Edits to a minibinder against a bacterial molybdenum cofactor carrier

The target is a bacterial molybdenum cofactor carrier.

Target sequence: MLSNLKLVSGGQTGVDRAALDFALKHGIPAGGWCPKGRLAEDGVIDEKYPLKETSSSSVDQRTEWNIRDSDGTLVITFEDEEKKPTDGTVLTVELAKKYNKPLFVINLAKGNIDVNGFKSWIKKNQIKTLNVAGPRESFMPGCVYKRAYQCLAILFAQYKE

Starting binder: MKDFRERKFLYIMNLGAEEAEKQGIKFDFEDLQFDEEEIKELERIRKSKEFEYAKEIYKKENREVIESLIEFAKKQNKKKEKEDKKDEKNQ

In silico complex, binder last:
Amino acid sequence: MLSNLKLVSGGQTGVDRAALDFALKHGIPAGGWCPKGRLAEDGVIDEKYPLKETSSSSVDQRTEWNIRDSDGTLVITFEDEEKKPTDGTVLTVELAKKYNKPLFVINLAKGNIDVNGFKSWIKKNQIKTLNVAGPRESFMPGCVYKRAYQCLAILFAQYKE
Amino acid sequence: MKDFRERKFLYIMNLGAEEAEKQGIKFDFEDLQFDEEEIKELERIRKSKEFEYAKEIYKKENREVIESLIEFAKKQNKKKEKEDKKDEKNQ
């Protein structure tokens, strides 16, 4: 049973926003770093999202600080023969290695969601602050946010509020 | 959402709904952020011969996800009952 978790993300559209909206809707503590200026693909990030601004407008900096300041990262991705990893996903993997932080990947293009593996990974790594990363909405317009939200609903179905 | 490209994902969602309903648990796709167009597509798929032929294999391969969908539905139903009782108290 999952409990006592905080979800953090960078506040971008797509996976980031789905994680924040899911956390707020379901009473899970939310947070994270966003770039100075709170800019995302859809404009200025709404103040309802409890994000802190990094020292620069660099997207890479907020990605790094979210990995550095979390206990592990869940990557939600949509990769197959035709859809390659985004630059942000590549950076996330490299930074997790740099900081020796646990990484768990769910590739929704393959249709398998390893719920028990995720729960075991959380417990094994004693994760209290979980960074959630993945592509922005423009990667698959109308789809990234919804699929990420649905994935989180499945992974956190037994989360104790 | 106009591009549900993965029929497998929708099969699993329908299996979650179907298995929940067999247990008497109300399943509402809107709780998972599906819109009306997507729900119509889910309903069409659920009635298809292709889904009927594939469902036993998909149930076996995706048991963990189906169980999670059932648990999510239970949790949402309890939330809605709690909110309904609060609204009655405030009236």
């Amino acid at each position: 049973m999952l409990s006592n978790l905080k979800l953090v993300s960078g506040g971008q559209t797509g996976v980031d926003r789905a994680a924040l909206d899911f956390a707020l809707k379901h009473g899970i503590p939310a947070g994270g770093w966003c770039p100075k200026g709170r800019l995302a693909e859809d404009g200025v990030i709404d103040e309802k999202y409890p994000l802190k601004e990094t020292s620069s407008s660099s997207v890479d900096q907020r990605t790094e600080w979210n990995i550095r300041d979390s206990d592990g990262t869940l990557v939600i991705t949509f990769e197959d023969e035709e859809k390659k990893p985004t630059d942000g996903t590549v950076l996330t993997v490299e930074l997790a290695k740099k900081y020796n932080k646990p990484l768990f990947v769910i590739n929704l293009a393959k249709g398998n969601i390893d719920v028990n593996g995720f729960k075991s990974w959380i417990k094994k790594n004693q994760i209290k602050t979980l960074n959630v990363a993945g592509p922005r909405e423009s990667f698959m317009p109308g789809c990234v946010y919804k699929r990420a939200y649905q994935c989180l609903a499945i992974l956190f179905a037994q989360y104790k509020e | 959402m106009k591009d549900f490209r993965e029929r497998k994902f929708l099969y699993i969602m329908n299996l979650g709904a179907e298995e929940a309903e067999k247990q008497g648990i109300k399943f509402d796709f809107e709780d998972l952020q599906f819109d009306e167009e997507e729900i119509k597509e889910l309903e069409r798929i659920r009635k298809s011969k292709e889904f009927e032929y594939a469902k036993e294999i998909y149930k076996k391969e995706n048991r963990e996800v189906i169980e999670s969908l059932i648990e999510f539905a239970k949790k949402q139903n309890k939330k809605k009952e709690k909110e309904d009782k609060k609204d009655e108290k405030n009236q």

All structures and binding effects here are model predictions, and experiments could show something different.

The first mutant is F4D/D35Y. The binder's Phe4 has no lasting target contact, while its Asp35 forms a salt bridge with target Lys146. The interface is predicted to become far weaker, and the model cannot place the binder reliably. Tyrosine cannot supply the charge that paired with Lys146, a plausible cause, though F4D may contribute.

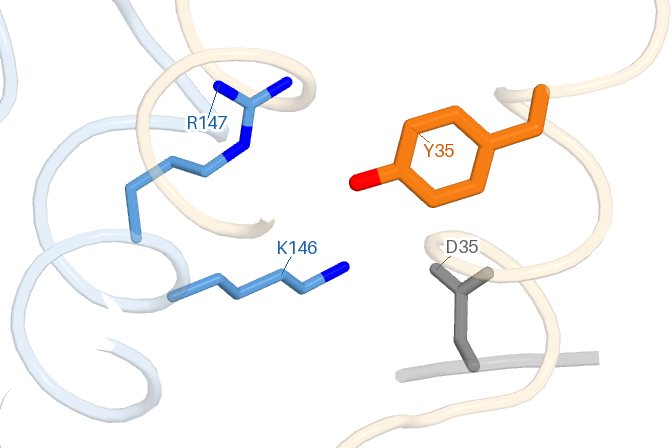
D35Y laid onto the earlier pose near target Lys146 and Arg147, with the old side chain gray, the new one orange and target residues blue. These views use one predicted model apiece and draw its polar contacts as dashes; only those that persist from model to model count as bonds in the text.

Next is K8E/L32K. Binder Lys8 grazes target Lys110 and Gly111, and the backbone of binder Leu32 hydrogen bonds to target Gln150. The change seems to hurt predicted binding badly, again leaving no trustworthy pose. Lysine could make the same backbone bond, so the contacts don't explain the loss.

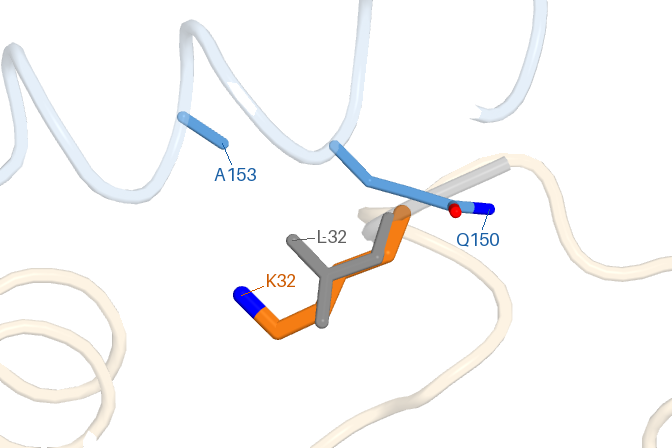
L32K laid onto the earlier pose, with target Gln150 and Ala153.

In R5G/S68N, binder Arg5 starts near the like charge of target Lys83, and binder Ser68 rests against target Ile154, hydrogen bonding to its backbone. Interaction with the target is predicted to be favoured, and this mutant becomes the current lead. Asn68 keeps the serine's contacts, reaches target Ala157 and hydrogen bonds to Gln158, while Gly5 removes the repulsion. Either could account for the gain, which comes despite binder Glu64 losing a bond to the target's Asn116 backbone.

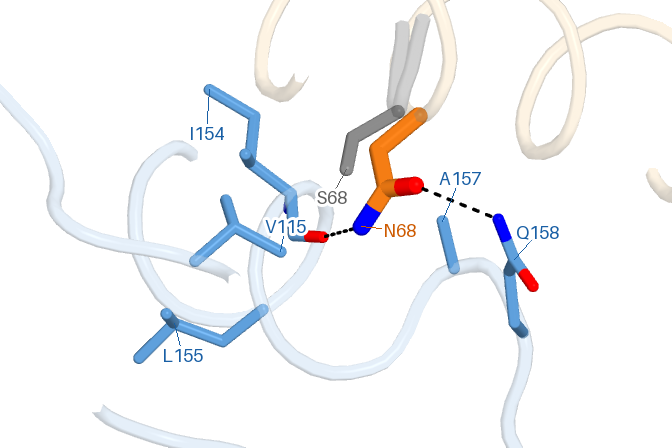
S68N with target Val115, Ile154, Leu155, Ala157 and Gln158.

L32Y/Q76K changes binder Leu32, with its backbone bond to target Gln150, and binder Gln76, which only brushes target His26. The modelled complex is less stable than the current lead's. Tyr32 keeps the bond and adds contact with target Ala153, but Lys76 lands near target Lys25. That repulsion may outweigh the extra packing.

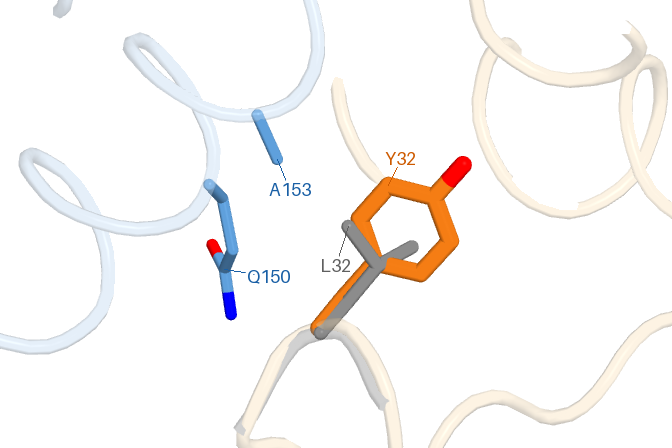
L32Y with target Gln150 and Ala153.

For K8Q/Q33H, binder Lys8 lies against target Gly111 and binder Gln33 against target Tyr149. The mutant is predicted to keep roughly the current lead's affinity. Both contacts survive, and Gln8 adds a hydrogen bond to the backbone of target Lys110. It may bring little because an exposed polar group already bonds well with water.

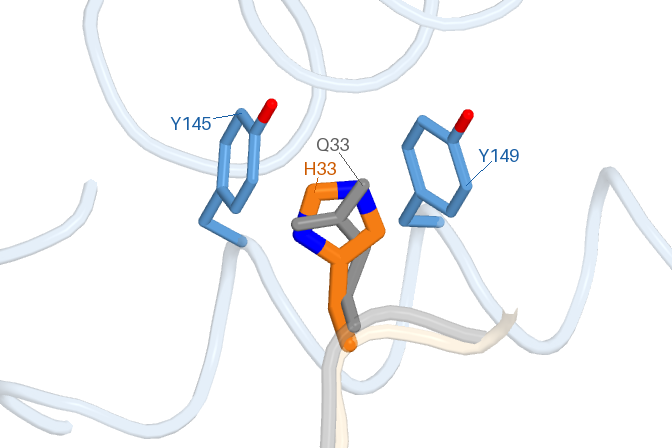
Q33H with target Tyr145 and Tyr149.

Q33H/V65T again replaces the binder glutamine beside target Tyr149, along with binder Val65, which nestles against target Ile113 and Ile154. This mutant is expected to bind about as strongly as the current lead. His33 now touches target Tyr145 as well, and Thr65 stays on Ile154 while hydrogen bonding to the Ile113 backbone. Threonine is shaped like valine, and the bond probably offsets its added polarity.

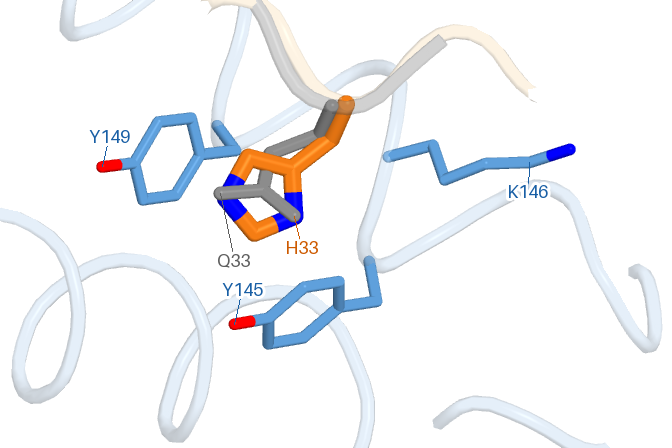
Q33H with target Tyr145, Lys146 and Tyr149.

With K2L/K75R, binder Lys2 hardly reaches target Asp80, whereas binder Lys75 hydrogen bonds to the backbone of target Ala157 and Tyr159. The predicted interface becomes neither stronger nor weaker. Leu2 makes no lasting contact, and Arg75 keeps both bonds while leaning on target Gln158. Either long, positive side chain seems able to serve these backbone carbonyls.

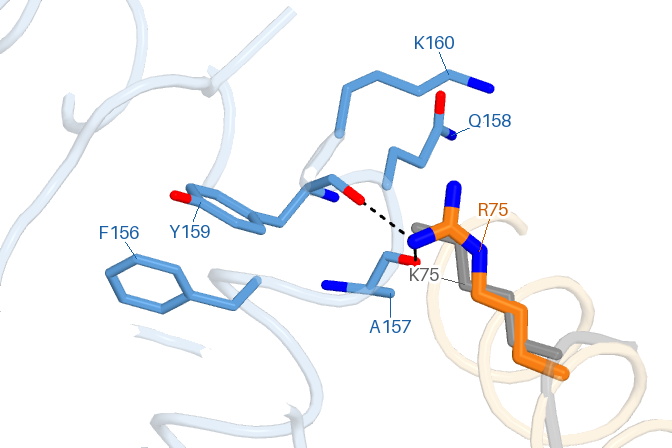
K75R with the target stretch from Phe156 to Lys160.

F9H/F72Y swaps two binder rings: Phe9, against target Arg147 and Gln150, and Phe72, against target His26 and Ala153. The change seems to do little to predicted binding. Each new ring keeps those neighbours and adds hydrogen bonds, His9 to Arg147 and Gln150, Tyr72 to His26. Binder Glu38 loses its salt bridge to target Arg147, however, so gains and losses may cancel.

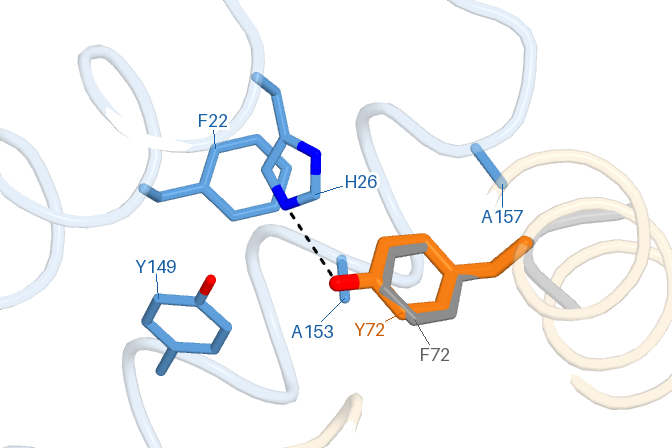
F72Y with target Phe22, His26, Tyr149, Ala153 and Ala157.

F9I/F72R replaces the same binder rings, at target Arg147/Gln150 and His26/Ala153 respectively. Interaction is strongly disfavoured in the prediction. Ile9 retains only Arg147, and Arg72 stays on Ala153 but trades packing against His26 for a hydrogen bond. Lost ring surface and a new charge at a nonpolar contact are likely costs, though the edits cannot be separated.

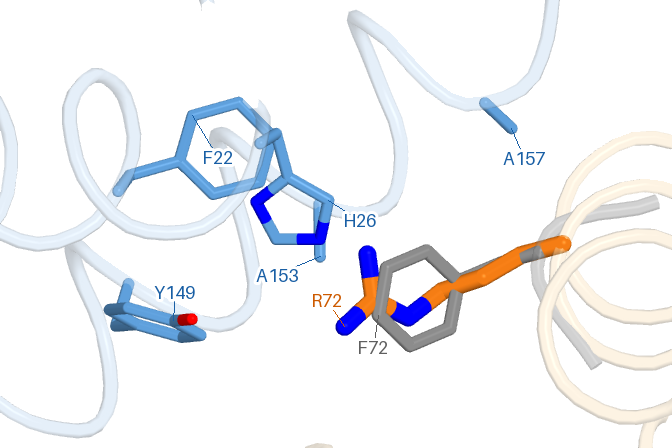
F72R with target Phe22, His26, Tyr149, Ala153 and Ala157.

In D31K/F34Q, binder Asp31 skims target Tyr149 and binder Phe34 presses against target Gln150. The complex is computed to be less stable. Lys31 remains marginal, while Gln34 only grazes target Arg147 and Gln150. Replacing a hydrophobic ring with a polar side chain may loosen this loop, and the charge reversal could also matter.

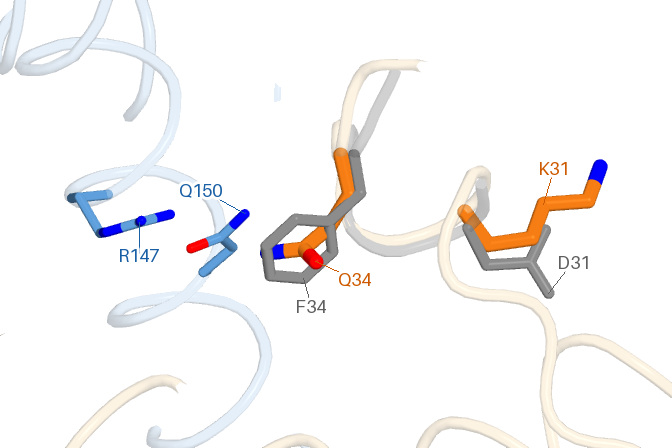
F34Q and D31K with target Arg147 and Gln150.

L32V/E38F alters binder Leu32, backbone-bonded to target Gln150, and binder Glu38, which lies along target Lys146 and forms salt bridges with it and Arg147. The mutant is predicted to lose much of its affinity. Val32 keeps the backbone bond, but Phe38 finds no stable partner. Leaving that positive patch without this acid is the likeliest explanation.

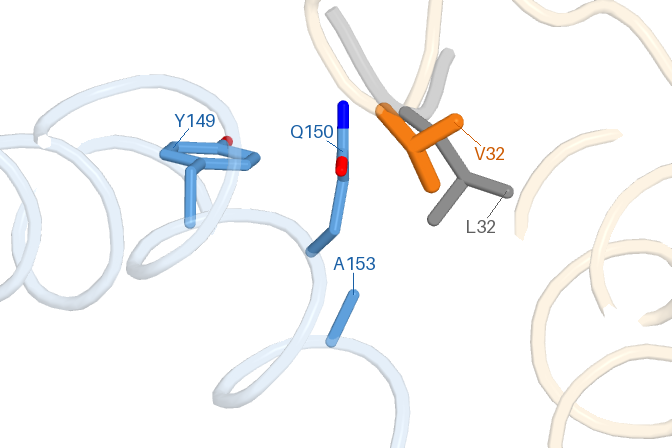
L32V with target Tyr149, Gln150 and Ala153.

E6L/E38D edits two binder acids: Glu6, paired with target Arg147, and Glu38, paired with both Lys146 and Arg147. This mutant is predicted to bind more strongly and becomes the current lead, carrying R5G/S68N with it. The shorter Asp38 preserves both salt bridges. Leu6 settles against target Phe78, Leu108 and Arg147, and binder Phe9 gains contact with target Leu108 and Gly111. Better hydrophobic burial, with Arg147 still paired, probably explains the gain, though neither edit is tested alone.

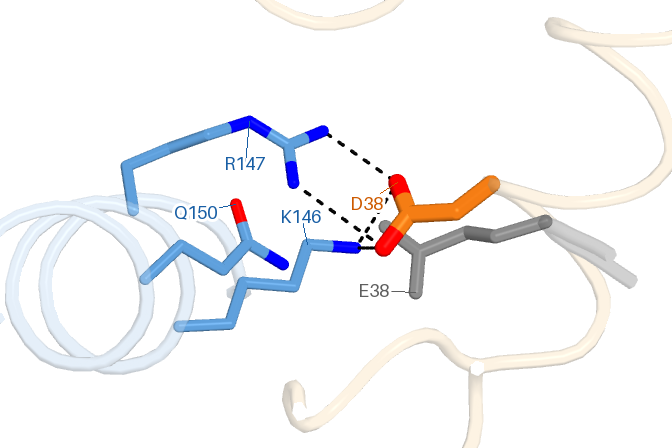
E38D with target Lys146, Arg147 and Gln150.

Then comes F9M/F34I. Binder Phe9 now sits among target Leu108, Gly111, Ile113, Arg147, Gln150 and Ile154, and binder Phe34 rests on Gln150. The modelled interface stays about as strong. Met9 keeps only Leu108 and Arg147, and Ile34 scarcely reaches Gln150. Both remain hydrophobic, which may be enough, but the thinner contacts alone don't explain the tolerance.

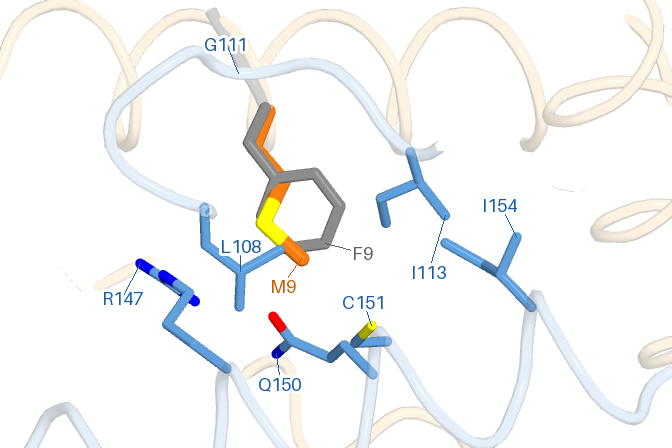
F9M with target Leu108, Gly111, Ile113, Arg147, Gln150, Cys151 and Ile154.

F9M/D31E takes binder Phe9 from the same pocket and lengthens binder Asp31, at the edge of target Tyr149. The change seems to leave predicted binding much as it was. Met9 again touches target Leu108 and Arg147, and Glu31 forms a salt bridge with target Lys25. Two similar results suggest that flexible methionine is an adequate substitute here.

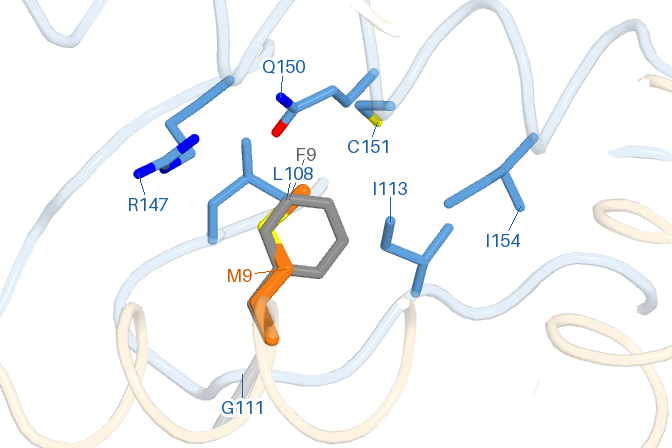
F9M among target Leu108, Ile113, Arg147, Gln150 and Ile154.

F9Y/K75I changes the pocket's binder Phe9 and binder Lys75, the donor to the target's Ala157 and Tyr159 backbone. Interaction is predicted to be heavily disfavoured. Ile75 cannot make those bonds. Tyr9 hydrogen bonds to target Gln150 and still touches Arg147, but leaves the hydrophobic residues, and binder Leu6 loses its packing too. The hydroxyl may fit poorly, so both edits are suspects.

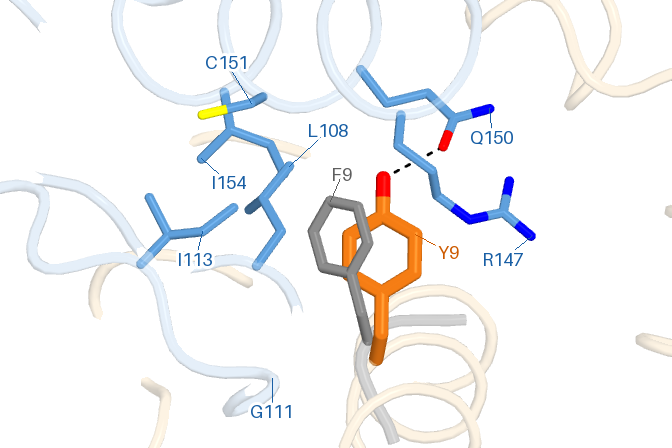
F9Y with target Leu108, Gly111, Ile113, Arg147, Gln150, Cys151 and Ile154.

In L10K/K75E, binder Leu10 starts against target Arg147, and binder Lys75 holds the target's Ala157 and Tyr159 backbone. The predicted complex is far less stable, with no dependable placement. Lys10 would bring positive charge beside an arginine, and Glu75 cannot donate to carbonyls. Either mismatch could be responsible.

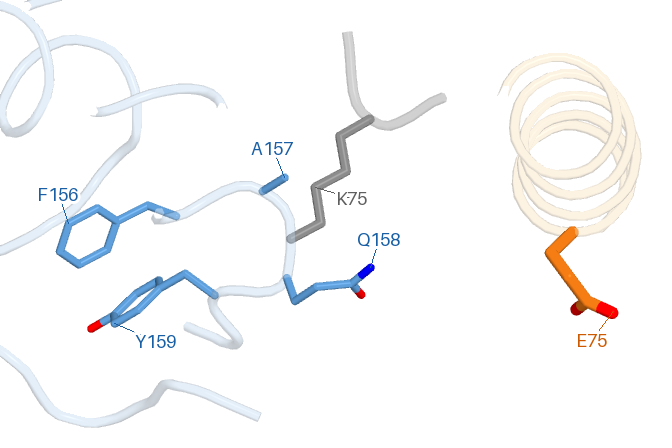
K75E laid onto the earlier pose, with target Phe156, Ala157, Gln158 and Tyr159.

L10K/K79W replaces binder Leu10, beside target Arg147, and binder Lys79, only loosely touching target Lys25. A large loss of affinity is predicted, and the pose is again uncertain. With Lys75 intact this time, suspicion falls on the shared L10K, although the bulky tryptophan is not cleared.

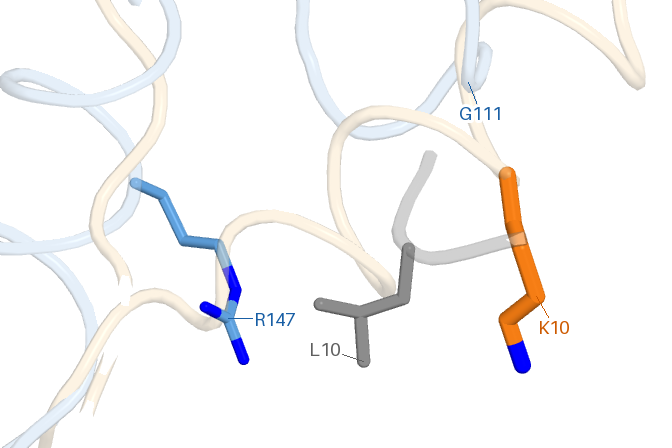
L10K laid onto the earlier pose, with target Gly111 and Arg147.

F9K/I12H edits binder Phe9, in its pocket by target Leu108 and Arg147, and binder Ile12, which brushes target Gly111 and Asn112. The mutant is expected to bind far less strongly than the current lead. Neither new residue holds a target contact, and binder Leu6 comes away from target Phe78 and Leu108. A lysine is probably unwelcome in a largely hydrophobic pocket bordered by arginine.

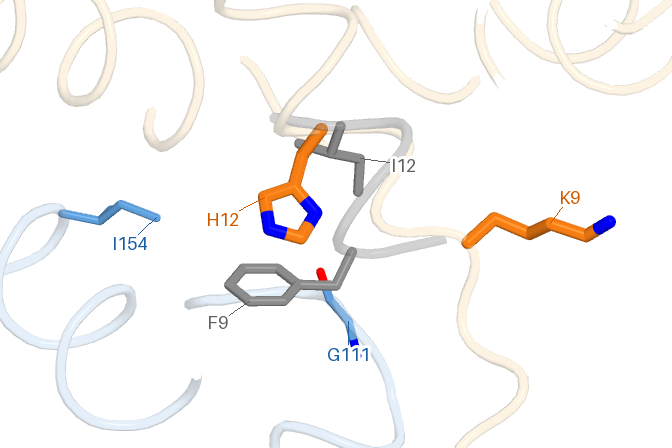
F9K and I12H near target Gly111 and Ile154, with the old binder laid onto the new pose.

The best design overall carries R5G/E6L/E38D/S68N. It has a confidently modelled interface and is predicted to bind better than the start.

Final binder: MKDFGLRKFLYIMNLGAEEAEKQGIKFDFEDLQFDEEDIKELERIRKSKEFEYAKEIYKKENREVIENLIEFAKKQNKKKEKEDKKDEKNQ

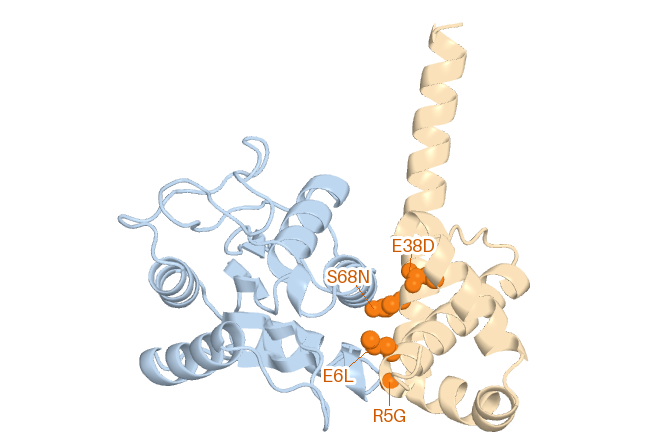
The final complex, with the target pale blue, the binder pale orange and side chains that differ from the start as orange spheres.

The predictions favor hydrophobic side chains on the binder's first helix, facing target Phe78, Leu108, Ile113 and the stem of Arg147: leucine at 6 and 10, and phenylalanine or methionine at 9. Histidine at 9 is also tolerated in the earlier, Glu6 background. Target Lys146 and Arg147 call for acids at binder 35 and 38. Leucine at 32 and a hydrophobic residue at 34 are the safer choices in the loop near target Gln150.

On the binder's third helix, the predictions favor valine or threonine at 65 against target Ile154, asparagine at 68 reaching Gln158, an aromatic ring at 72 against His26 and Ala153, and lysine or arginine at 75 for the Ala157 and Tyr159 backbone.

They argue against positive charges near target Lys25, Lys83 or Arg147, against removing the acids at binder 35 and 38 or the donor at 75, and against counting on an extra hydrogen bond alone. Since every mutant pairs two edits, these preferences for single positions remain inferences.